An isoleucine on a helix offers a greasy foothold in a site otherwise rich in charged and polar side chains. The site belongs to a Leptospira protein of the PF12395 family, shown here as what may be a single domain.

Target sequence: MKKIEYSEIQISFSETTTYDLKQLNQKATSFWDDLSIGPIYHINTEVGQKKRQQWLFKNISFDEHYFSDFIQCLKEIHSIPKDLPITIWKGDCARDHLGLCFIISLLEGQNQIRVIHASKAYKELFHKDYEVFSTGQLSSEEISKIYEKSKENPFLTNLEKTNLKKEWETFLNSTNLLRVRKGDLVLSVEENHLDSFIIECAKKLDAQNSFCDAIRLIGTTLSDYEQLIQDRFWEYRLRTLITQGIFKIEGSLESYSTYKVKLTIK

Starting nanobody (VHH) binder: QVQLVESGGGLVQAGGSLRLSCAASGSRYRMELFGWYRQAPGKQRDFLAVIPSDGATSYADSVKGRFTISRDNAKNTAYLQMNSLKVEDTAVYYCAAYKSYGEPGLYWGQGTQVTVSS

Backbone model:
């Protein structure tokens, strides 16, 4: 079998970015899992991975392909030749930062690694007031220009890799189910961190007086909250608030498109 | 980048109909949600309708019975059929879409003008 010769491989946390990089004749792959939600305690082990899969299946209703897709991602990362340089693309969101930390931990410091801080590069290249938090927000032309600017970024030093690995260990040892961005940091928070905002959105939709479609409530949290949190995590918290008696339900709990809610408190 | 392109706006007489379209491009995954909103001059953006990938719909009371949201999952496109239009329906109409799988993201279109004349 004839091997295609590449001088590096690109890793992104966005399928769109990976597609664009491949159209630019780059070897590219994605790590797509959203480590900002759900258990990541000891996710570097098979036990931790299975506990995460079980939690996601039970509470987030991820499809049947989650585990096989996760394992395939791991196989692709582990198959990268040790002497092949890696360029990792990240935006300024919790999901991408956790992905960076995880990839660094999987590679065990053996590859030369370059990081493209795409949000920062966007701001420097285009001088716009508009902020970009995910590489998926970038056009293919913007990806190309950021790549040309950043392709000679210095490789991470051993100290930088060590610091990212130490940061990753704090997440591995946390039993929290939610990680969020606070300023320049990504922090573990209590899973109910979002609950007061759900209640505020429900009040804006007049759910104290009449039943409100759950899909409309979830849509409001997605549009109005200060950062993007996965829709199914918002709904997981809504279901928890129903169990706690904060909301009444009408309909079935198959998905947030199948029920309505009403606040029981004022 | 996921991009939303609205079309179908324009000028229409009161009592008439328009059909808006919103095509999502740049994602291999279908959008989990499509929504329609509108904003009249000097007013806040109003929710109109939302449709998830399984097709169950939700509407604002002000348009229920007159507006119908639908979607074509194969084309990654949402539609808003607007019947019995009133002068009060004059606004810029915005499509919103949420991608859940792969990389979660909320996206907005640039808007399309609808003007209802008496």
């Amino acid at each position: 079998m004839k091997k295609i010769e590449y001088s590096e491989i690109q890793i992104s946390f966005s399928e769109t970015t990976t597609y664009d990089l491949k159209q630019l004749n780059q070897k590219a792959t994605s790590f797509w899992d959203d480590l900002s939600i759900g258990p990541i305690y000891h996710i570097n082990t098979e036990v931790g991975q299975k506990k995460r899969q079980q939690w996601l299946f039970k509470n987030i209703s991820f499809d049947e392909h989650y585990f096989s897709d996760f394992i395939q991602c791991l196989k692709e990362i582990h198959s990268i030749p040790k002497d092949l340089p890696i360029t990792i693309w990240k935006g300024d969101c919790a999901r991408d930062h956790l992905g960076l930390c995880f990839i660094i931990s999987l590679l065990e410091g053996q590859n030369q690694i370059r990081v493209i801080h795409a949000s920062k590069a966007y701001k420097e290249l285009f001088h716009k007031d508009y902020e970009v938090f995910s590489t998926g927000q970038l056009s293919s032309e913007e990806i190309s220009k950021i790549y040309e600017k950043s392709k000679e970024n210095p490789f991470l030093t051993n100290l930088e890799k060590t610091n990212l690995k130490k940061e990753w260990e704090t997440f591995l040892n946390s039993t929290n189910l939610l990680r969020v961005r606070k300023g320049d940091l990504v922090l573990s928070v209590e899973e109910n961190h979002l609950d007061s905002f759900i209640i505020e959105c429900a009040k804006k939709l007049d759910a104290q007086n009449s039943f409100c479609d759950a899909i409309r409530l979830i849509g409001t949290t997605l549009s109005d909250y200060e950062q993007l949190i996965q829709d199914r995590f918002w709904e997981y918290r809504l279901r928890t608030l129903i169990t706690q008696g904060i909301f009444k339900i009408e309909g079935s709990l198959e998905s947030y498109s199948t029920y309505k809610v009403k606040l029981t408190i004022k | 980048q996921v991009q939303l392109v609205e079309s179908g706006g324009g000028l229409v007489q009161a009592g008439g109909s328009l059909r808006l379209s919103c095509a999502a491009s740049g994602s291999r995954y279908r959008m989990e949600l499509f929504g329609w909103y509108r904003q009249a001059p000097g007013k806040q953006r109003d929710f109109l309708a939302v449709i998830p990938s399984d097709g169950a719909t939700s509407y604002a009371d002000s348009v229920k019975g007159r507006f119908t949201i639908s979607r074509d999952n194969a084309k990654n496109t949402a539609y808003l059929q607007m019947n019995s239009l009133k002068v009060e329906d004059t606004a810029v109409y915005y499509c919103a879409a949420y991608k859940s799988y792969g990389e979660p993201g909320l996206y907005w279109g640039q808007g399309t003008q609808v003007t209802v004349s008496s």

Numbering runs sequentially along each chain, not by an antibody scheme. All structures and outcomes here are computed predictions, and real binding may differ.

At the start, binder Leu33, Val50 and Pro52 gather around that isoleucine, target Ile215, while CDR3 reaches across target Ser14, Arg95 and Asp231. Each round mutates the baseline, the best design so far.

## Round 1: Ser58Pro

Binder Ser58, in CDR2, rests against target Asp213 and hydrogen-bonds to it. With proline there, predicted binding is greatly reduced, and no reliable complex emerges. Proline cannot donate a hydrogen bond and also constrains the backbone, and either could be responsible.

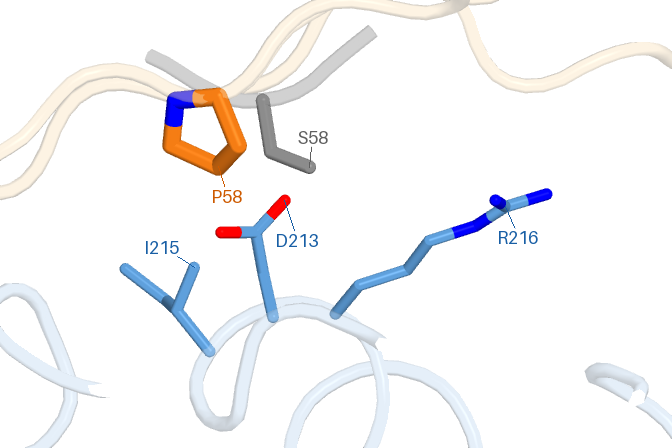
Binder Ser58Pro beside target Asp213, Ile215 and Arg216, with the old side chain gray, the new one orange and target residues blue. In every panel, a dashed line is a polar contact in that particular model; some don't hold up in repeat predictions, and the text doesn't count them.

## Round 2: Lys99His

In CDR3, binder Lys99 only grazes target Thr16. Histidine sharply reduces predicted binding and leaves the binder's placement uncertain. So faint a contact does not explain the loss, though lysine's charge or reach may matter.

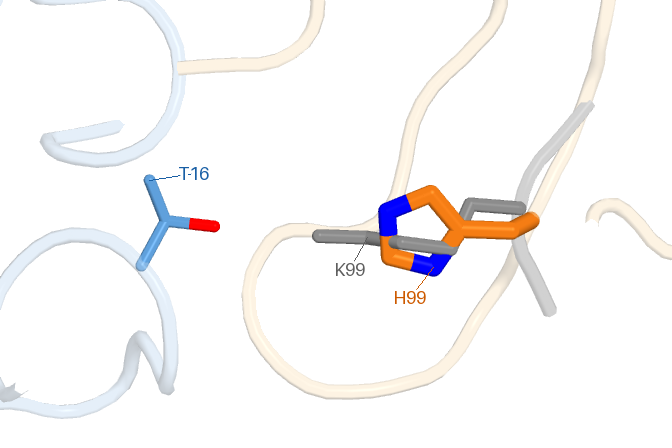
Binder Lys99His, overlaid on the baseline pose, near target Thr16.

## Round 3: Arg28Leu and Tyr101Asn

Binder Arg28, in CDR1, forms a salt bridge with target Glu15, while Tyr101, in CDR3, brushes target Asp63 and Asp69. Predicted binding is much reduced for the pair, with no dependable pose. Losing a positive charge beside an acid is a plausible cause, but the two mutations cannot be separated.

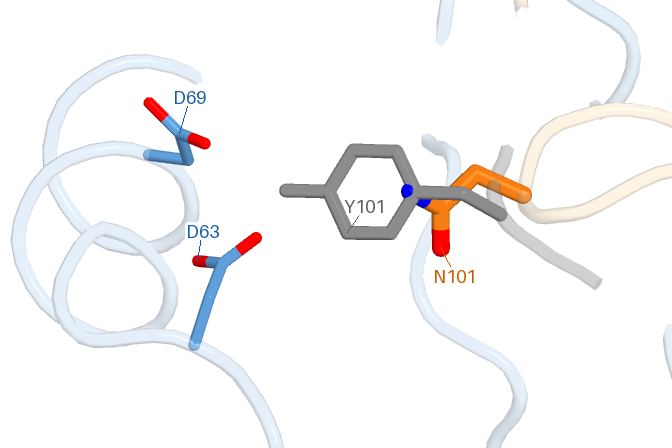
Binder Tyr101Asn, overlaid on the baseline pose, near target Asp63 and Asp69.

## Round 4: Glu32Tyr

Binder Glu32, in CDR1, lies close to target Asp231, one negative charge beside another. Tyrosine brings a large reduction in predicted binding, and the model settles on no clear arrangement. Removing the apparent repulsion is not enough, perhaps because the ring fits poorly.

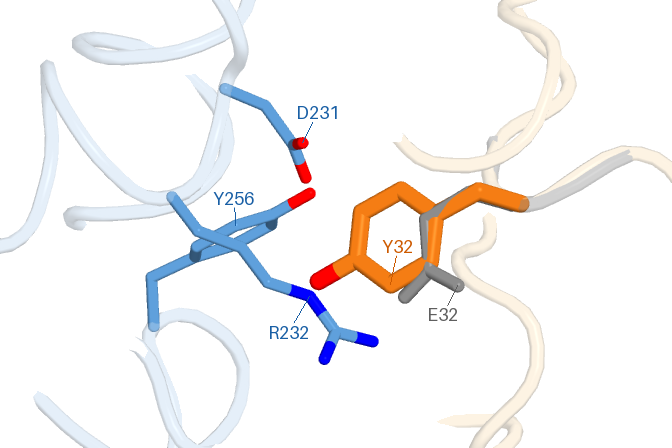
Binder Glu32Tyr, overlaid on the baseline pose, with target Asp231, Arg232 and Tyr256.

## Round 5: Glu32His

The same binder glutamate beside target Asp231 now becomes histidine. Predicted binding is reduced, though less severely, and the pose is again uncertain. Both replacements lose the acid and add a ring, so glutamate may be useful here, possibly because target Arg232 is nearby.

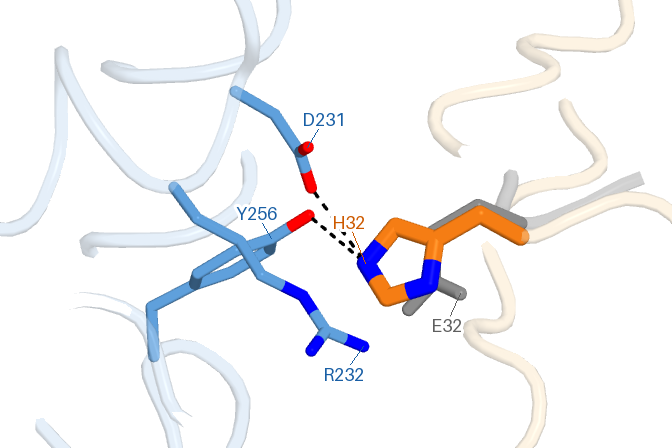
Binder Glu32His with target Asp231, Arg232 and Tyr256.

## Round 6: Gly102Tyr and Glu103Asp

In CDR3, binder Gly102 makes only glancing contact with target Glu15, Trp32 and Arg95, and Glu103 hydrogen-bonds to target Ser14. Together the mutations improve predicted binding, and both enter the baseline.

Tyr102 lies against target Trp32 and Phe62. Asp103 keeps the Ser14 bond and adds bonds to the side chain and backbone of target Thr16, while binder Tyr101 gains bonds to target Asp33 and Gln230. Added aromatic contact and a shorter, well-placed acid could each contribute.

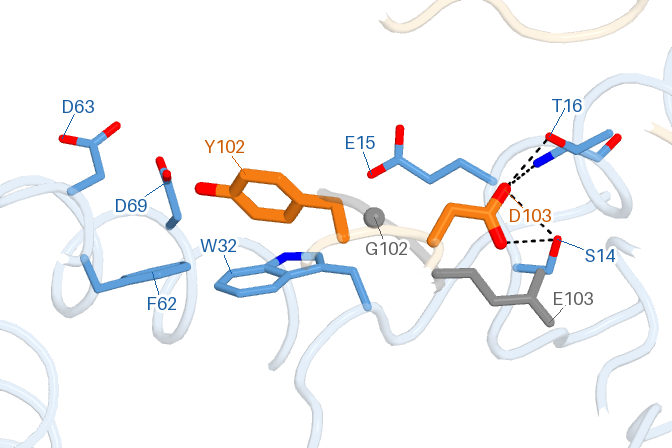
Binder Gly102Tyr and Glu103Asp among target Ser14, Glu15, Thr16, Trp32 and Phe62.

## Round 7: Pro52Ala

Binder Pro52, in CDR2, sits against target Ile215 and Ser257. Predicted binding is greatly improved with alanine, which is carried forward.

Ala52 scarcely reaches Ile215, so local contacts do not account for the gain. CDR3 shifts too: binder Tyr101 leaves target Trp32 and Asp33 for Arg232, and Tyr102 leaves target Phe62. Removing the rigid proline may let the whole binder settle differently.

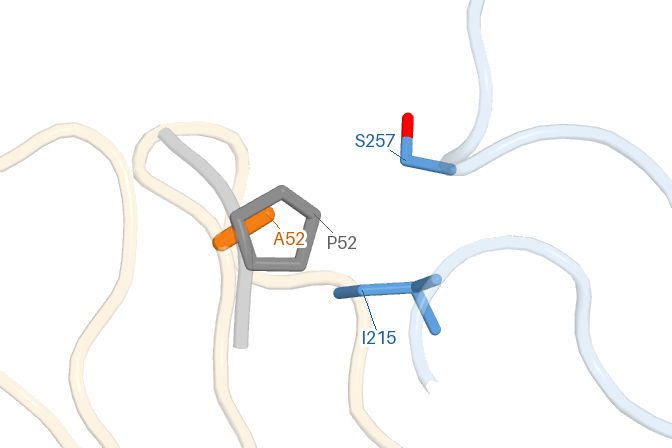
Binder Pro52Ala next to target Ile215 and Ser257.

## Round 8: Tyr101Arg and Leu106Ala

Both positions are in CDR3. Binder Tyr101 leans on target Gln230 and Arg232, while Leu106 touches target Ser223 and makes backbone hydrogen bonds with Tyr130 and Gln137. The combination reduces predicted binding markedly.

Arg101 finds a salt bridge with target Asp63, and binder Glu32 finds one with target Arg232. However, Ala106 hardly meets the target, binder Tyr98 loses a bond to target Asp231, and Pro104 lifts off target Leu228 and Gln230. The new charge pairs apparently cannot repay these losses.

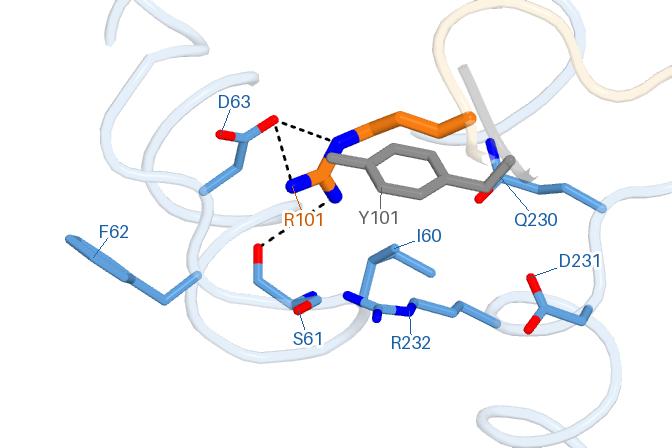
Binder Tyr101Arg with target Asp63, Gln230 and Arg232.

## Round 9: Ser58Asn and Pro104Trp

Binder Ser58 bonds to target Asp213, and Pro104, in CDR3, nestles against target Arg95, Leu228 and Gln230. Here predicted binding is strongly reduced.

Asn58 keeps the Asp213 bond and adds one to target Arg216, while Trp104 retains proline's partners and reaches target Asp34. Yet binder Tyr102 and Tyr107 lose backbone-mediated bonds to target Arg95 and Gly136, respectively. The bulky tryptophan may distort CDR3, although asparagine could share the blame.

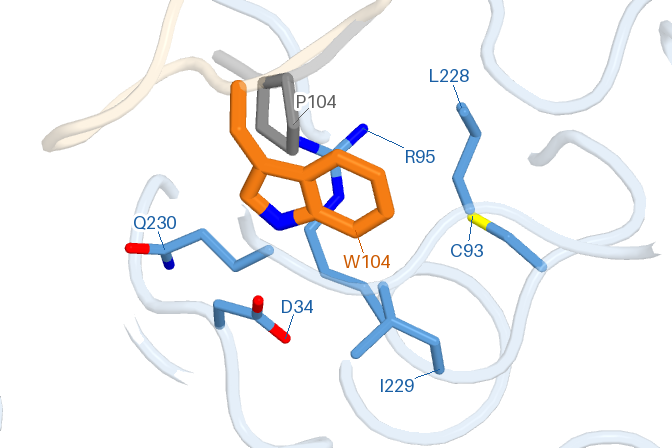
Binder Pro104Trp among target Asp34, Arg95, Leu228 and Gln230.

## Round 10: Ser58Asn and Tyr98His

The serine beside target Asp213 again becomes asparagine. It is paired with a mutation at CDR3 Tyr98, which contacts target Leu222 and bonds to both the side chain and backbone of Asp231. A large reduction in predicted binding follows.

Asn58 still bonds to Asp213. His98 keeps one bond to Asp231 but loses the backbone bond and Leu222, suggesting that tyrosine's length matters. Asn58 appears in both this round and the previous one, so it also remains suspect.

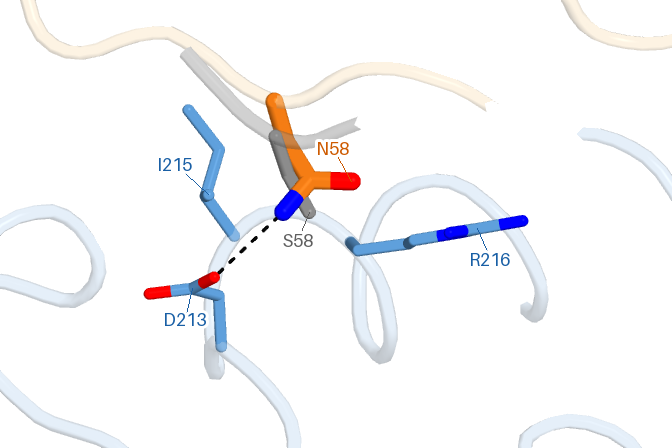
Binder Ser58Asn beside target Asp213, Ile215 and Arg216.

## Round 11: Tyr102Arg

Binder Tyr102 now touches target Trp32 and Asp63, with a backbone bond to Arg95. Arginine improves predicted binding and joins the baseline.

Arg102 stays against Trp32 and forms salt bridges with target Glu15 and Asp69, while binder Ser100 gains a bond to target Asp231. A long cation probably suits this spot because it can lie along the aromatic ring and still reach both acids.

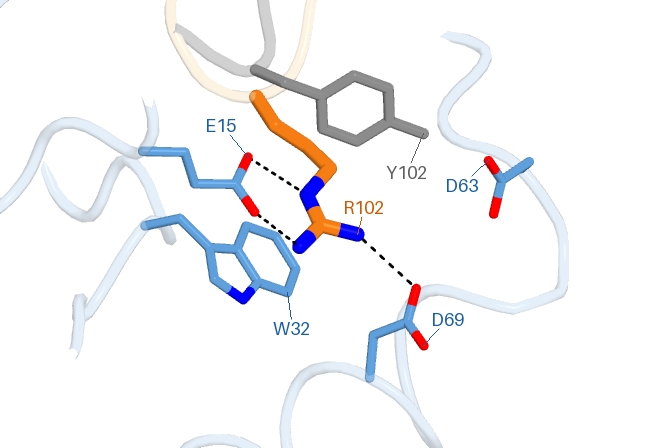
Binder Tyr102Arg among target Glu15, Trp32, Asp63 and Asp69.

## Round 12: Asp103Leu and Tyr107Val

In CDR3, binder Asp103 bonds to target Ser14, Thr16 and the backbone of Glu15 and Thr16, and forms a salt bridge with Arg95. Binder Tyr107 rests on target Gln137. Predicted binding is heavily reduced by this pair.

Leu103 merely touches Glu15 and Thr16, and Val107 makes no lasting contact. Losing the aspartate's polar network is a likely cause, though its share is not isolated.

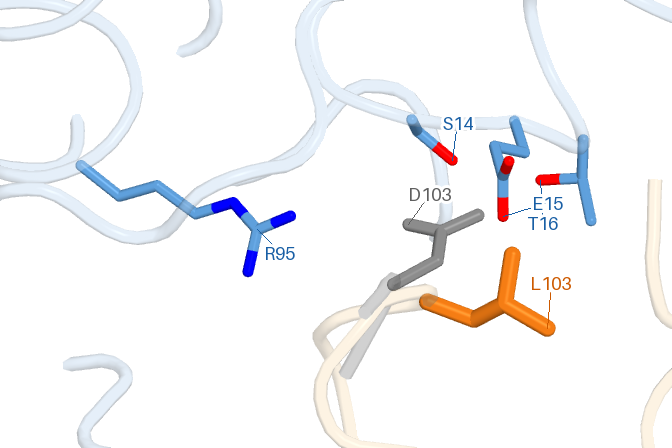
Binder Asp103Leu with target Ser14, Glu15, Thr16 and Arg95.

## Round 13: Arg102Thr

Binder Arg102 bridges target Glu15 and Asp69 while lying on Trp32. With threonine, predicted binding is reduced. Only a backbone bond to target Arg95 is seen, which supports the idea that this position benefits from both reach and positive charge.

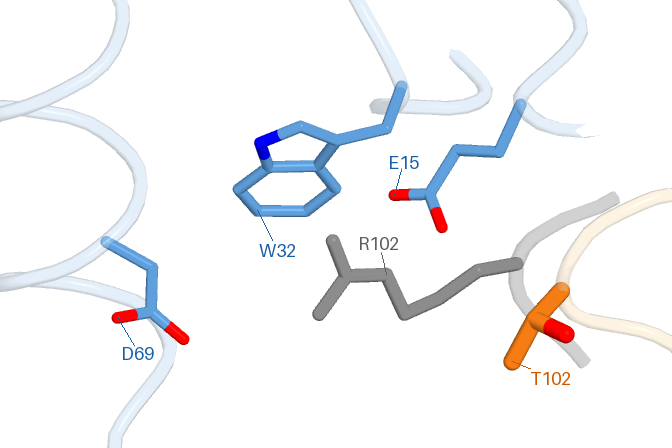
Binder Arg102Thr near target Glu15, Trp32 and Asp69.

## Round 14: Ser100Lys

Binder Ser100, in CDR3, hydrogen-bonds to both target Asp231 and Arg232. Lysine reduces predicted binding. It touches Asp231 without forming a salt bridge and brings its charge close to Arg232. A small, neutral hydroxyl seems better suited to serving two oppositely charged neighbors.

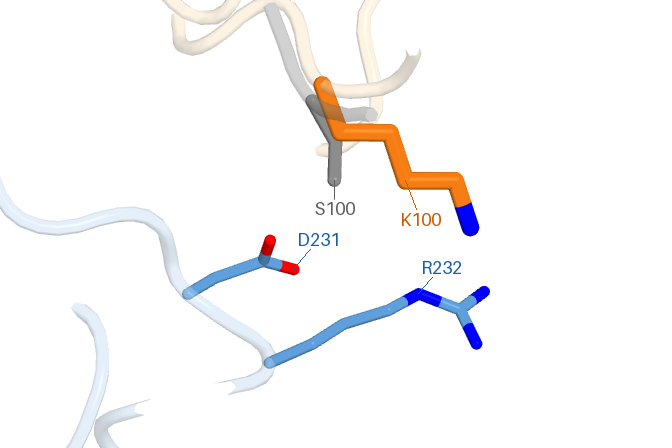
Binder Ser100Lys beside target Asp231 and Arg232.

## Round 15: Arg28Ile and Ala56Gly

Binder Arg28, in CDR1, now rests on target Tyr19, and Ala56, in CDR2, on target Ser257. Predicted binding is essentially unchanged, and the baseline stays as it is.

Ile28 has no persistent partner and Gly56 only skims the target, while binder Asp54 gains a bond to target Ser255. The lost contacts may be minor in this pose, or offset by the new bond.

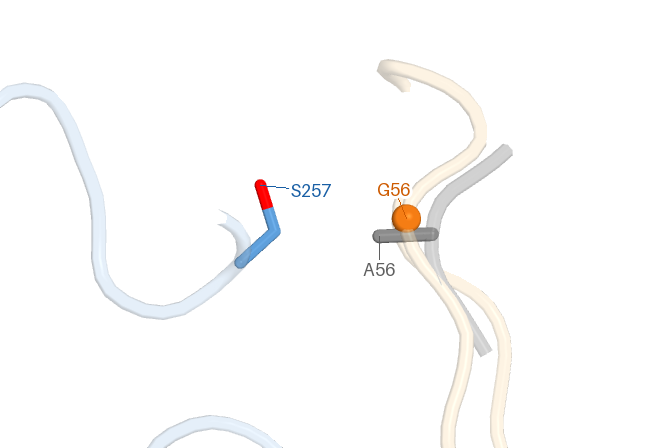
Binder Ala56Gly next to target Ser257.

## What the target wants

The best design is the one from round 11, carrying Pro52Ala, Gly102Arg and Glu103Asp. Its predicted binding is greatly improved over the start, and its interface is modelled with confidence.

Final sequence: QVQLVESGGGLVQAGGSLRLSCAASGSRYRMELFGWYRQAPGKQRDFLAVIASDGATSYADSVKGRFTISRDNAKNTAYLQMNSLKVEDTAVYYCAAYKSYRDPGLYWGQGTQVTVSS

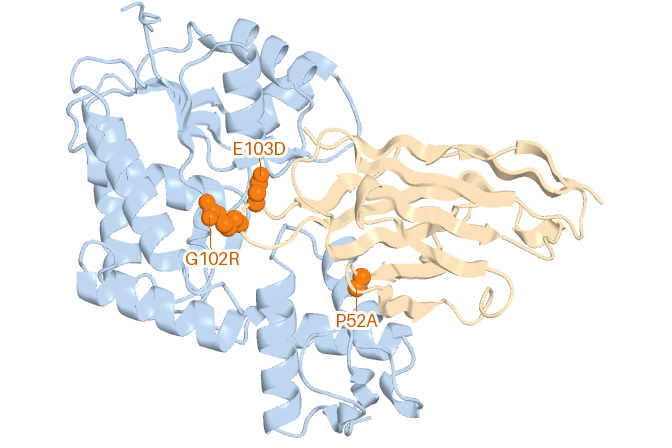
The final complex, with the target pale blue, the binder pale orange and side chains that differ from the start as orange spheres.

The predictions favor a CDR3 closely matched to the target's charges. Binder position 102 does best with a long cation, spanning target Glu15 and Asp69 beside Trp32, and position 100 with a small hydroxyl between target Asp231 and Arg232. Paired mutations suggest, less firmly, a short acid at 103 for target Ser14, Thr16 and Arg95, and tyrosine at 98 for target Leu222 and Asp231.

In CDR2, the predictions favor alanine over proline at 52, and serine at 58 facing target Asp213. Binder Leu33 and Val50 supply hydrophobic cover for target Ile215, though neither is tested.

The mutations to avoid are proline at binder position 58, tyrosine or histidine at 32, histidine at 99, lysine at 100 and threonine at 102. Shrinking Tyr101, Leu106 or Tyr107, or enlarging Pro104, also looks risky, though each is tried only in combination. Extra contacts are not expected to help if they displace those already holding CDR3 in place.